Nanobody design against phosphoglucomutase

The target is phosphoglucomutase from Eubacteriales, and the sequence used may be a single domain of it.

Target sequence: MFVEKLNKKPSGVYIIEEEKDIVNGIWEGFLDHDNVNHQSISIYTEPKFTGEKVDNYFISTPSETPWKTHLKVFSKSEKIYIVYETTGDQVEAEDINSINQRFDDYRENGVIDGGYFIRDGDM

Starting nanobody: QVQLQESGGGLVQAGGSLRLSCAASGNTFSIFIMGWYRQAPGKEREFVAGILRTLTNYADSVKGRFTISRDNAKNTVYLQMNSLKPEDTAVYYCAADLYGDPGEYWGQGTQVTVSS

Here is the predicted structure of the unmutated complex.
């Protein structure tokens, strides 16, 4: 599943809210977007910054991909809502390779009569 | 650390209006989210309105009647309350969440009483 990337903003921030399911008292994973301001992370038990604030969590960043944010969150709630600020996403080689693969799939399986044919500017 | 001070509460007849203010002092650069909550006698505290930058959220019971706004130059958040009803009678509390601080900060509350 392709997750839509956020273009980097020259100024200002995106405000993102992510809904996560707590399983056995824990949610652990990466946030959907990059370059998260770690100090802006706020976690609630109901959407749109309502409900109880969740304060038992840990933030980490992989050394080789410092633009990514990993969280481990502890809560008795069934769901949590993570609010944060980001300046936008990092373009990675995988993003480019996925585009190339979809392009190759289209060329092999597409109709060649003008509808799905590859144009120069799309390569 | 921030300190929050509410003002503007009082007695008003049904159909009237009041404007609550919440002045923040201290480390105000750290304020991320501000909001209003209320608690009527014998009831649990409930969310009324919240503001994060320009994003606002309201409880269904006050939508269309109440407006939250923020004056960053004054470090003050406002709750404009119109078309007040007796069921809006409560102590209204200002709350703030700070960048990098999982705790919540609360004011002392201001009484709003709406008479029929």
């Amino acid at each position: 599943m392709f997750v839509e990337k956020l273009n980097k903003k020259p100024s200002g921030v995106y405000i993102i809210e992510e809904e996560k399911d707590i399983v056995n008292g824990i949610w652990e994973g990466f946030l959907d977007h990059d370059n998260v301001n770690h100090q802006s992370i706020s976690i609630y038990t109901e959407p749109k910054f309502t409900g109880e604030k969740v304060d038992n969590y840990f933030i980490s960043t992989p050394s080789e991909t410092p633009w990514k944010t990993h969280l481990k969150v502890f809560s008795k709630s069934e769901k949590i809502y993570i609010v944060y600020e980001t300046t936008g996403d990092q373009v990675e080689a995988e993003d480019i390779n996925s585009i190339n693969q979809r392009f190759d799939d289209y060329r092999e399986n597409g109709v060649i009569d003008g509808g799905y044919f590859i144009r120069d500017g799309d390569m | 650390q921030v300190q929050l001070q509410e003002s503007g509460g009082g007695l008003v007849q049904a159909g009237g209006s009041l404007r609550l203010s919440c002045a923040a002092s201290g480390n105000t650069f750290s304020i991320f989210i501000m909001g209003w909550y209320r608690q009527a006698p014998g009831k649990e505290r409930e969310f009324v309105a919240g503001i994060l930058r320009t994003l606002t959220n309201y409880a269904d019971s006050v939508k269309g009647r109440f407006t939250i706004s923020r004056d960053n130059a004054k470090n003050t958040v406002y709750l404009q309350m119109n078309s007040l009803k007796p069921e809006d009678t409560a102590v209204y509390y200002c709350a703030a969440d700070l960048y990098g601080d999982p705790g919540e900060y609360w004011g002392q509350g201001t009484q709003v009483t709406v008479s029929s």

The site on the target spans strand residues Ile15, Ser42, Tyr44, Tyr57, Val83 and Glu85, helical Gln39 and Ser40, and loop residues Val13, Ile41, Pro47 through Thr50, Lys53 and Asp55. Numbering is sequential along each chain, with no antibody scheme, and all swaps are in the binder. Structures and outcomes alike are model predictions, so experiments could show something different.

1. Asp97 to Leu, in CDR3, makes the starting design far less likely to bind, by the model. The aspartate hydrogen bonds to target Tyr44 and forms a salt bridge with target Lys53. Leucine can do neither, which probably explains why no reliable pose emerges. The starting design remains the running best.

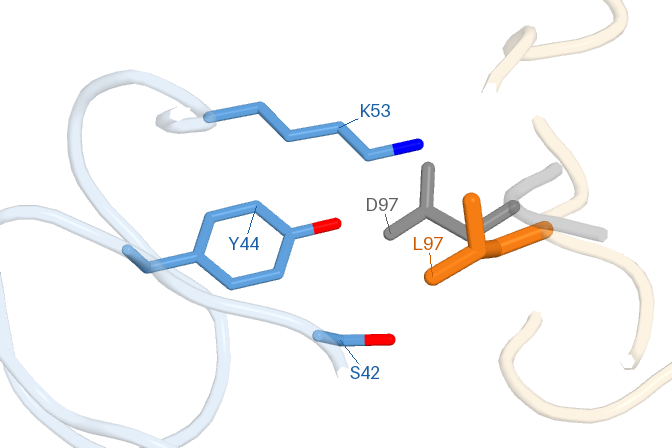
Asp97 to Leu beside target Ser42, Tyr44 and Lys53, with the old side chain gray, the new one orange and the target's residues blue. In every panel, a dashed line is a polar contact in that particular model; the discussion ignores those that don't recur across predictions.

2. With Tyr99 to Asp, in CDR3, the model finds binding far less likely. The tyrosine rests against target Gln39, Ser40 and Glu85 and hydrogen bonds to that glutamate. The variant cannot be placed with confidence, plausibly because aspartate brings a negative charge near Glu85 and offers little packing surface. Tyr99 stays.

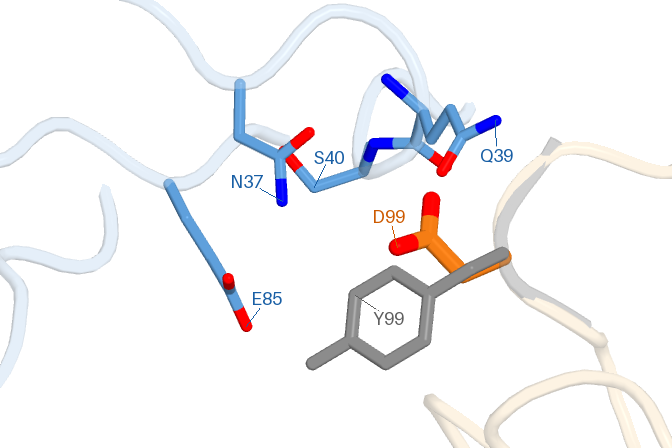
Tyr99 to Asp, laid onto the earlier design's pose, with target Asn37, Gln39, Ser40 and Glu85.

3. Gly103 to Ala, in CDR3, leaves the predicted chance of binding about the same. The glycine backbone hydrogen bonds to target Lys53, whereas alanine only grazes that residue. The bond seems dispensable in this design, perhaps because other CDR3 residues also engage the lysine. The swap is not kept.

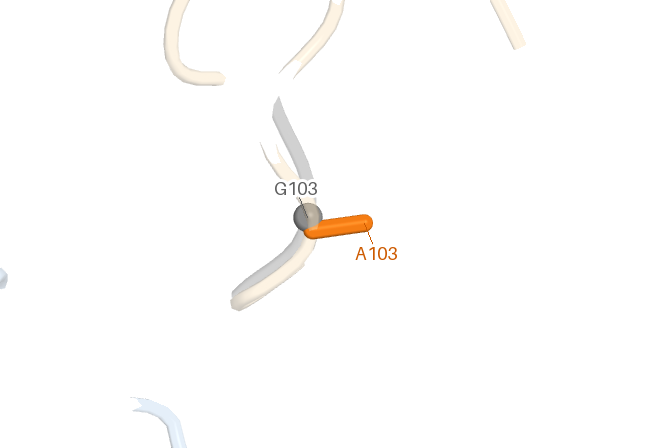
Gly103 to Ala, with no target residue close enough to draw.

4. Ile33 to Leu, in CDR1, gives a design that is less likely to bind, by the model. Isoleucine lies against target Tyr44 and Phe49, and the leucine variant has no dependable pose. The two side chains match in size but branch differently, suggesting that this aromatic patch is sensitive to shape. Ile33 stays.

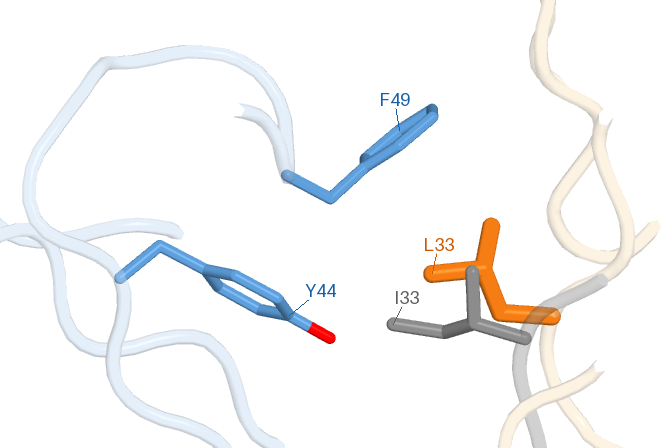
Ile33 to Leu, with target Tyr44 and Phe49.

5. Phe32 to Leu in CDR1 and Asp97 to Thr in CDR3 together make binding more likely, by the model. Leu32 keeps the phenylalanine's contact with target Ser40 but not with Glu85. Thr97 gives up the salt bridge, yet still hydrogen bonds to target Tyr44 and leans on Lys53. Binder Pro102 also gains contact with target Tyr57. The retained hydrogen bond may be why threonine is tolerated where leucine is not, though neither swap can take the credit alone. This becomes the running best.

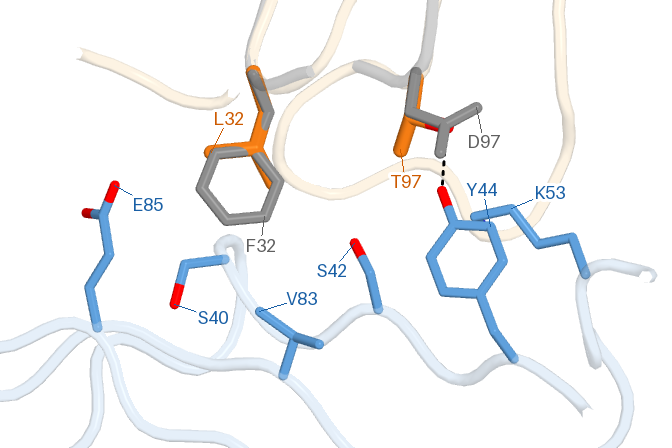
Phe32 to Leu and Asp97 to Thr, with target Ser40, Ser42, Tyr44, Lys53, Val83 and Glu85.

6. Thr97 to Asp, Tyr99 to Pro and Glu104 to Met, all in CDR3, yield a design the model rates far more likely to bind. Asp97 restores the salt bridge to target Lys53 and hydrogen bonds to Ser42 as well as Tyr44. Pro99 still sits against target Gln39 and Ser40 but does not reach Glu85. Met104 meets target Tyr44, whereas the glutamate lay against Lys53.

Neighbouring contacts shift too. New backbone hydrogen bonds link binder Leu98 to target Lys53 and binder Gly103 to target Asp55. Binder Gly100 loses its backbone bond to target Gln39, and binder Pro102 loses its bond to target Lys53 and most of its contact with Asp55. The loop appears to settle into a better fit, with the share of each swap unresolved. All three carry forward in the new running best.

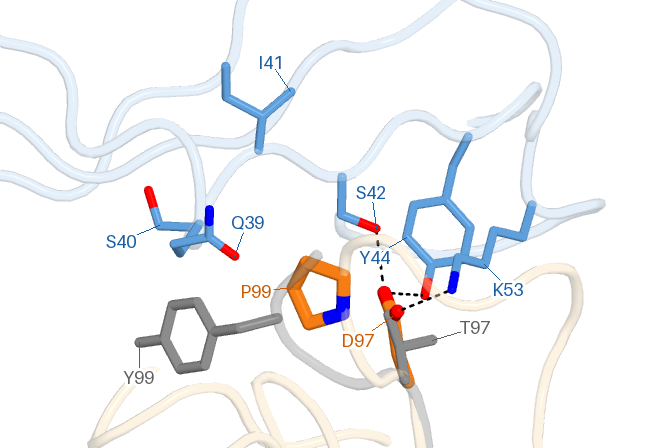
Tyr99 to Pro and Thr97 to Asp, with the old binder laid onto the new pose, beside target Gln39, Ser40, Ile41, Ser42, Tyr44 and Lys53.

7. After Pro102 to Val, in CDR3, binding is about as likely as before in the model. Valine makes fuller contact with target Asp55 than proline does, while binder Met104 comes away from target Tyr44. These changes may offset each other, or both may matter little. Pro102 stays.

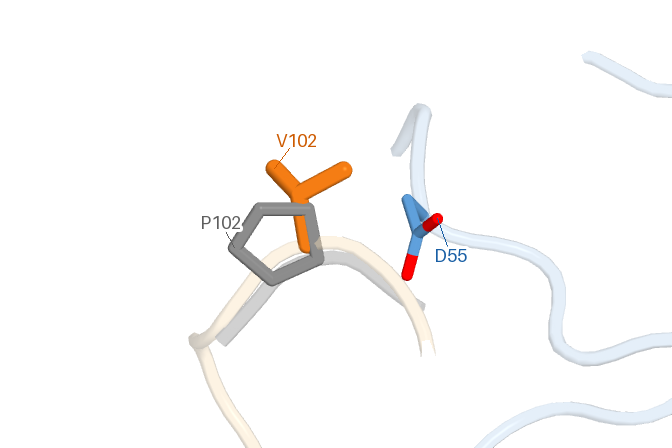
Pro102 to Val, with target Asp55.

8. Gly50 to Arg, Arg53 to Ser and Leu55 to Arg, all in CDR2, make predicted binding far less likely. In the running best, Gly50 skims target Phe49, Arg53 covers target Val13 and Ile15 and pairs with Glu85, and Leu55 also contacts target Ile15. The variant has no trustworthy pose. Losing a salt bridge and placing bulky charges by a hydrophobic patch could both contribute. None of the swaps is kept.

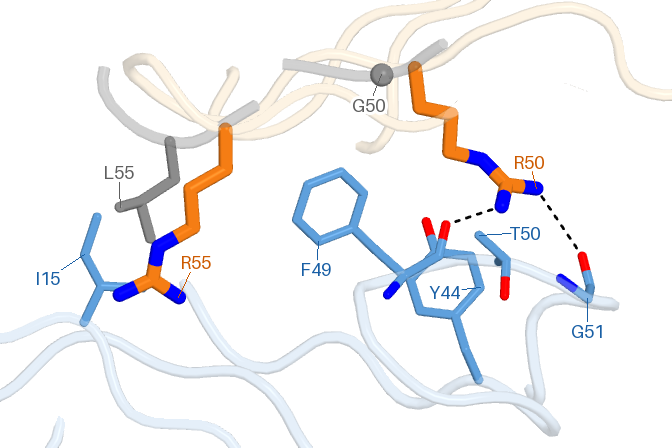
Gly50 to Arg and Leu55 to Arg, with target Ile15, Tyr44, Phe49, Thr50 and Gly51.

9. Leu98 to Val, in CDR3, makes the nanobody more likely to bind, by the model. Either residue hydrogen bonds to target Lys53 through its backbone, so the contacts do not explain the gain. Possibly the beta-branched valine steadies the loop's shape. Val98 joins the running best.

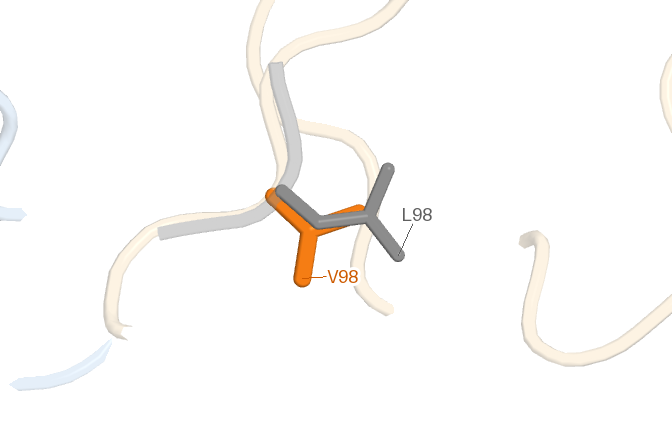
Leu98 to Val, with no target residue near enough to draw.

10. With Leu32 to Glu in CDR1, plus Pro99 to Ile and Gly100 to Trp in CDR3, the model finds binding far less likely. Beforehand, Leu32 touches target Ser40, Pro99 sits on target Gln39 and Ser40, and Gly100 just brushes target Tyr57. Afterwards the pose is uncertain. An acid near target Glu85, the loss of proline's rigidity and the bulk of tryptophan are all possible causes. The running best stands.

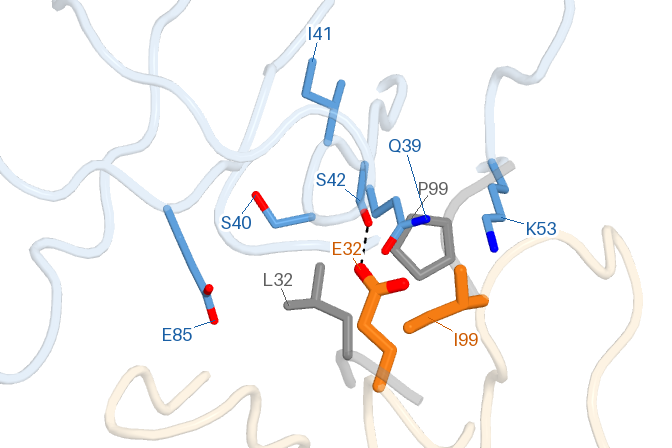
Pro99 to Ile and Leu32 to Glu, with target Gln39, Ser40, Ile41, Ser42, Lys53 and Glu85.

11. Pro102 to Val, now alongside binder Val98, leaves the modelled likelihood of binding essentially unchanged. Valine again turns a glancing contact with target Asp55 into a closer one. A nonpolar side chain presumably gains little from an acidic neighbour, and the swap is not kept.

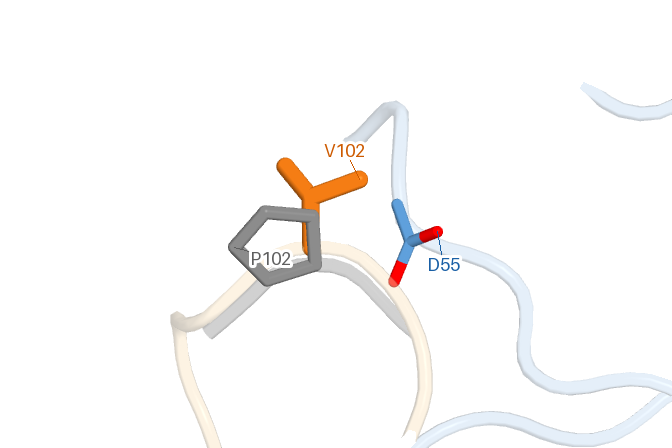
Pro102 to Val, next to target Asp55.

12. Asn57 to Tyr, in CDR2, leaves the design far less likely to bind, by the model. Both residues lie against target Lys48 and Phe49, but only asparagine hydrogen bonds to the Lys48 backbone. Added packing between binder Arg53 and target Glu85 does not compensate, which suggests that the short amide and its bond matter here. Asn57 stays.

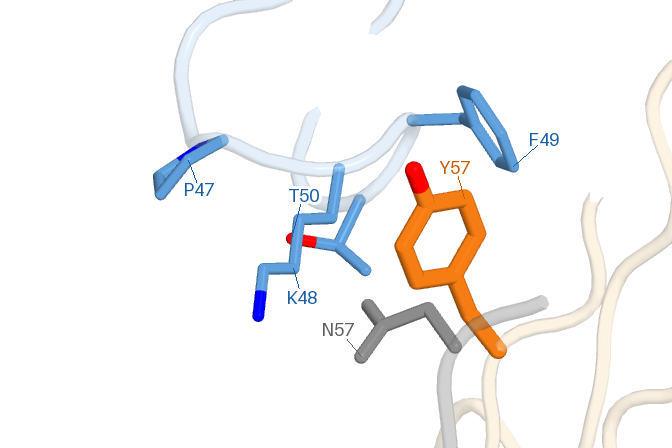
Asn57 to Tyr, with target Pro47, Lys48, Phe49 and Thr50.

13. Asp97 to Trp with Gly103 to Gln, both in CDR3, makes binding far less likely in the prediction. Asp97 ties together target Ser42, Tyr44 and Lys53, while the Gly103 backbone bonds to target Lys53 and Asp55. No reliable pose survives the swaps. Tryptophan probably fits this polar cluster poorly, though glutamine may also distort the loop. Both are dropped.

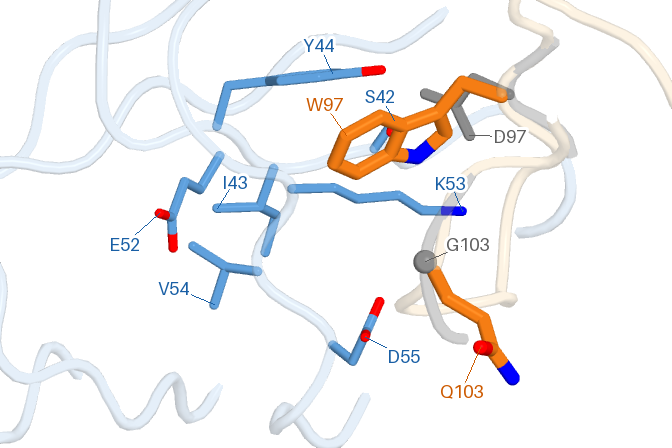
Asp97 to Trp and Gly103 to Gln, laid onto the earlier design's pose, with target Ser42, Ile43, Tyr44, Glu52, Lys53, Val54 and Asp55.

14. For Leu32 to Phe in CDR1 with Asp97 to Thr in CDR3, the model rates binding far less likely. The swaps replace the leucine against target Ser40 and the carboxylate that engages target Ser42, Tyr44 and Lys53, and the new pose is too uncertain to read. Threonine is part of the gain in design 5, so its effect may depend on residue 32 or on the since altered CDR3. Leu32 and Asp97 stay.

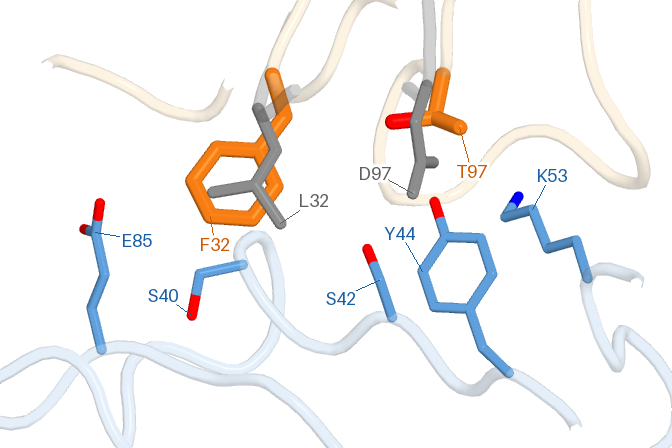
Asp97 to Thr and Leu32 to Phe, with target Ser40, Ser42, Tyr44, Lys53 and Glu85.

15. Leu55 to Ile and Thr56 to Gly, in CDR2, give a design about equally likely to bind, by the model. Isoleucine takes over the leucine's hydrophobic contact with target Ile15, and residue 56 has no persistent target contact in either form. That preserved chemistry fits the neutral result. Neither swap carries forward.

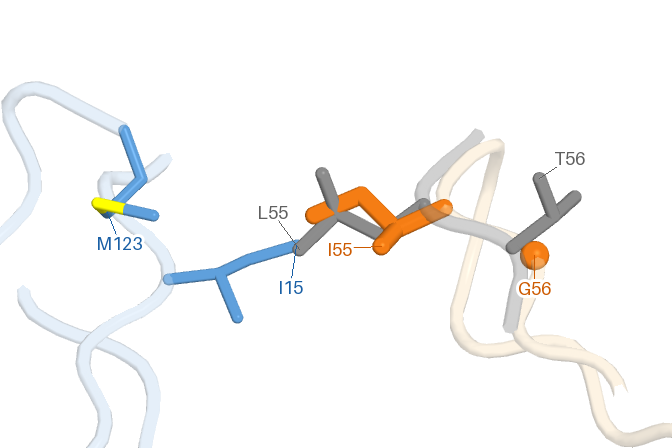
Leu55 to Ile and Thr56 to Gly, with target Ile15 and Met123.

16. Leu52 to Thr in CDR2 and Gly103 to Ser in CDR3 make modelled binding far less likely. Thr52 still contacts target Ile15 and Phe49, but Ser103 loses the backbone bonds to target Lys53 and Asp55. Binder Arg53 leaves target Val13 and Ile15, binder Leu32 shifts from target Ser40 to Glu85, and binder Asp97 gains packing against target Tyr44. The disturbance seems to spread across the interface, and either swap could start it. Both are dropped.

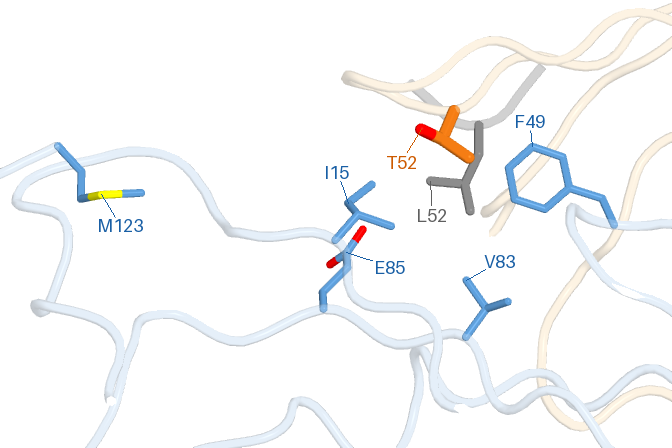
Leu52 to Thr, with target Ile15, Phe49, Val83, Glu85 and Met123.

17. Arg53 to Ser in CDR2, with Pro99 to Tyr and Gly103 to Asn in CDR3, produces a design far less likely to bind, by the model. No dependable pose is found. Serine cannot replace the arginine's salt bridge to target Glu85 and offers little to Val13 and Ile15. Tyrosine, present at the start, may no longer fit beside target Gln39 and Ser40, and asparagine may upset the backbone bonds to target Lys53 and Asp55. The causes cannot be separated, and the running best stands.

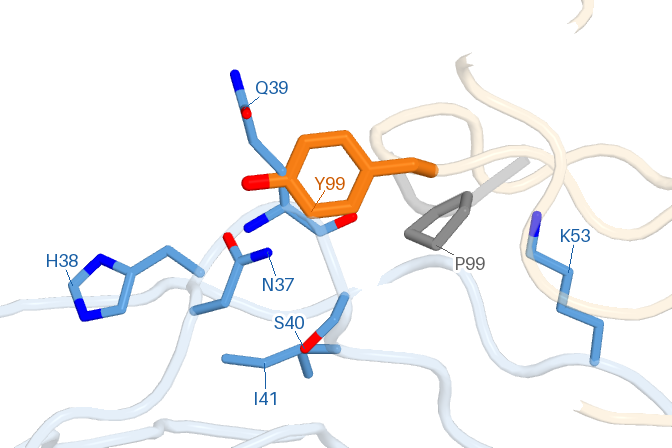
Pro99 to Tyr, laid onto the earlier design's pose, with target Asn37, His38, Gln39, Ser40, Ile41 and Lys53.

18. Asp97 to Leu, this time in the remodelled CDR3, makes binding far less likely according to the model. The leucine side chain cannot bond to target Ser42, Tyr44 or Lys53, and the pose is again uncertain. Together with design 1, this points to a need for polar chemistry here. Asp97 stays.

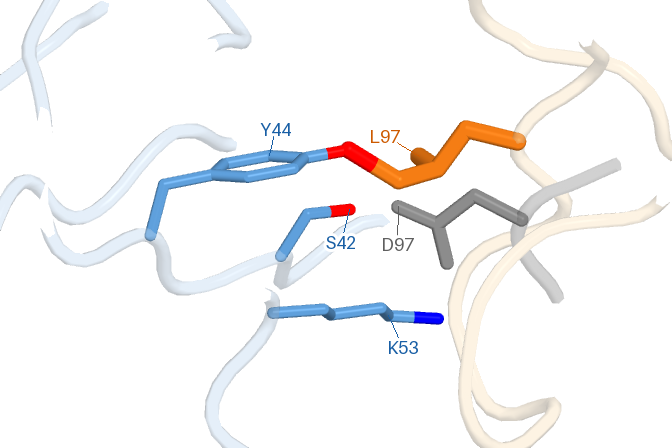
Asp97 to Leu, with target Ser42, Tyr44 and Lys53.

19. With Gly50 to Arg alone, in CDR2, the nanobody is far less likely to bind, by the model. Glycine hardly meets target Phe49, whereas arginine presses against target Lys48 and Phe49 and hydrogen bonds to their backbones. Meanwhile binder Asn57 loses its contact with Phe49. Crowding that neighbour or partly burying a charge may cost more than the new bonds return. Gly50 stays.

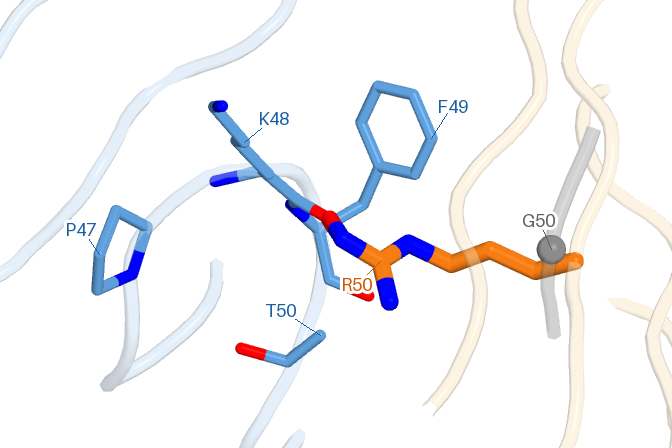
Gly50 to Arg, with target Pro47, Lys48, Phe49 and Thr50.

The overall best is design 9, which differs from the start by Phe32 to Leu, Leu98 to Val, Tyr99 to Pro and Glu104 to Met. By the model, it is far more likely to bind than the starting nanobody, and its interface is predicted with confidence.

Final sequence: QVQLQESGGGLVQAGGSLRLSCAASGNTFSILIMGWYRQAPGKEREFVAGILRTLTNYADSVKGRFTISRDNAKNTVYLQMNSLKPEDTAVYYCAADVPGDPGMYWGQGTQVTVSS

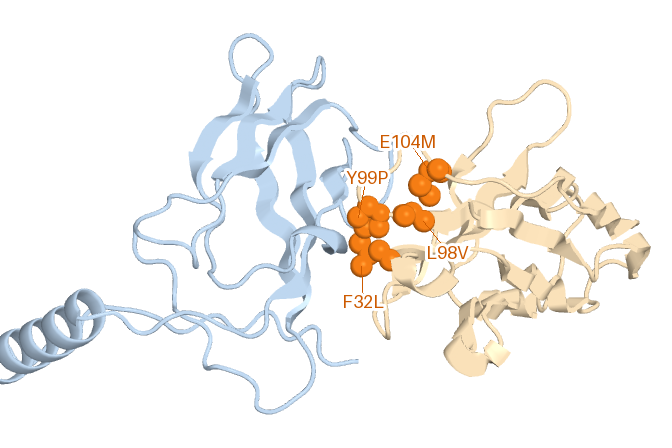
The whole final complex, with the target pale blue, the binder pale orange and the side chains that differ from the start as orange spheres.

The predictions favor a binder whose CDR3 is organised around target Lys53. Position 97 calls for a small polar side chain, with aspartate in the best design engaging target Ser42, Tyr44 and Lys53. The backbones of binder Val98, Asp101 and Gly103 also bond to that lysine, and Gly103 reaches target Asp55. Valine is favored over leucine at 98. Binder Leu32 and Pro99 cover target Ser40, with Pro99 also against Gln39, but their benefit is seen only in combinations. The same is true of binder Met104, which has no steady contact in the final interface.

Over the hydrophobic part of the site, the favored design keeps Ile33 against target Tyr44 and Phe49, Leu52 against target Ile15 and Phe49, and leucine at 55 against target Ile15, where isoleucine also seems acceptable. Around these, binder Arg53 pairs with target Glu85, binder Asn57 bonds to the target Lys48 backbone, and the untested framework Phe47 rests on target Thr50.

The predictions argue against leucine at binder positions 33 or 97, aspartate at 99, tyrosine at 57 and arginine at 50. Serine at 53 and polar replacements for Gly103 are also suspect, though they appear only with other swaps. Extra contact alone does not reliably improve predicted binding, particularly when it displaces an existing interaction.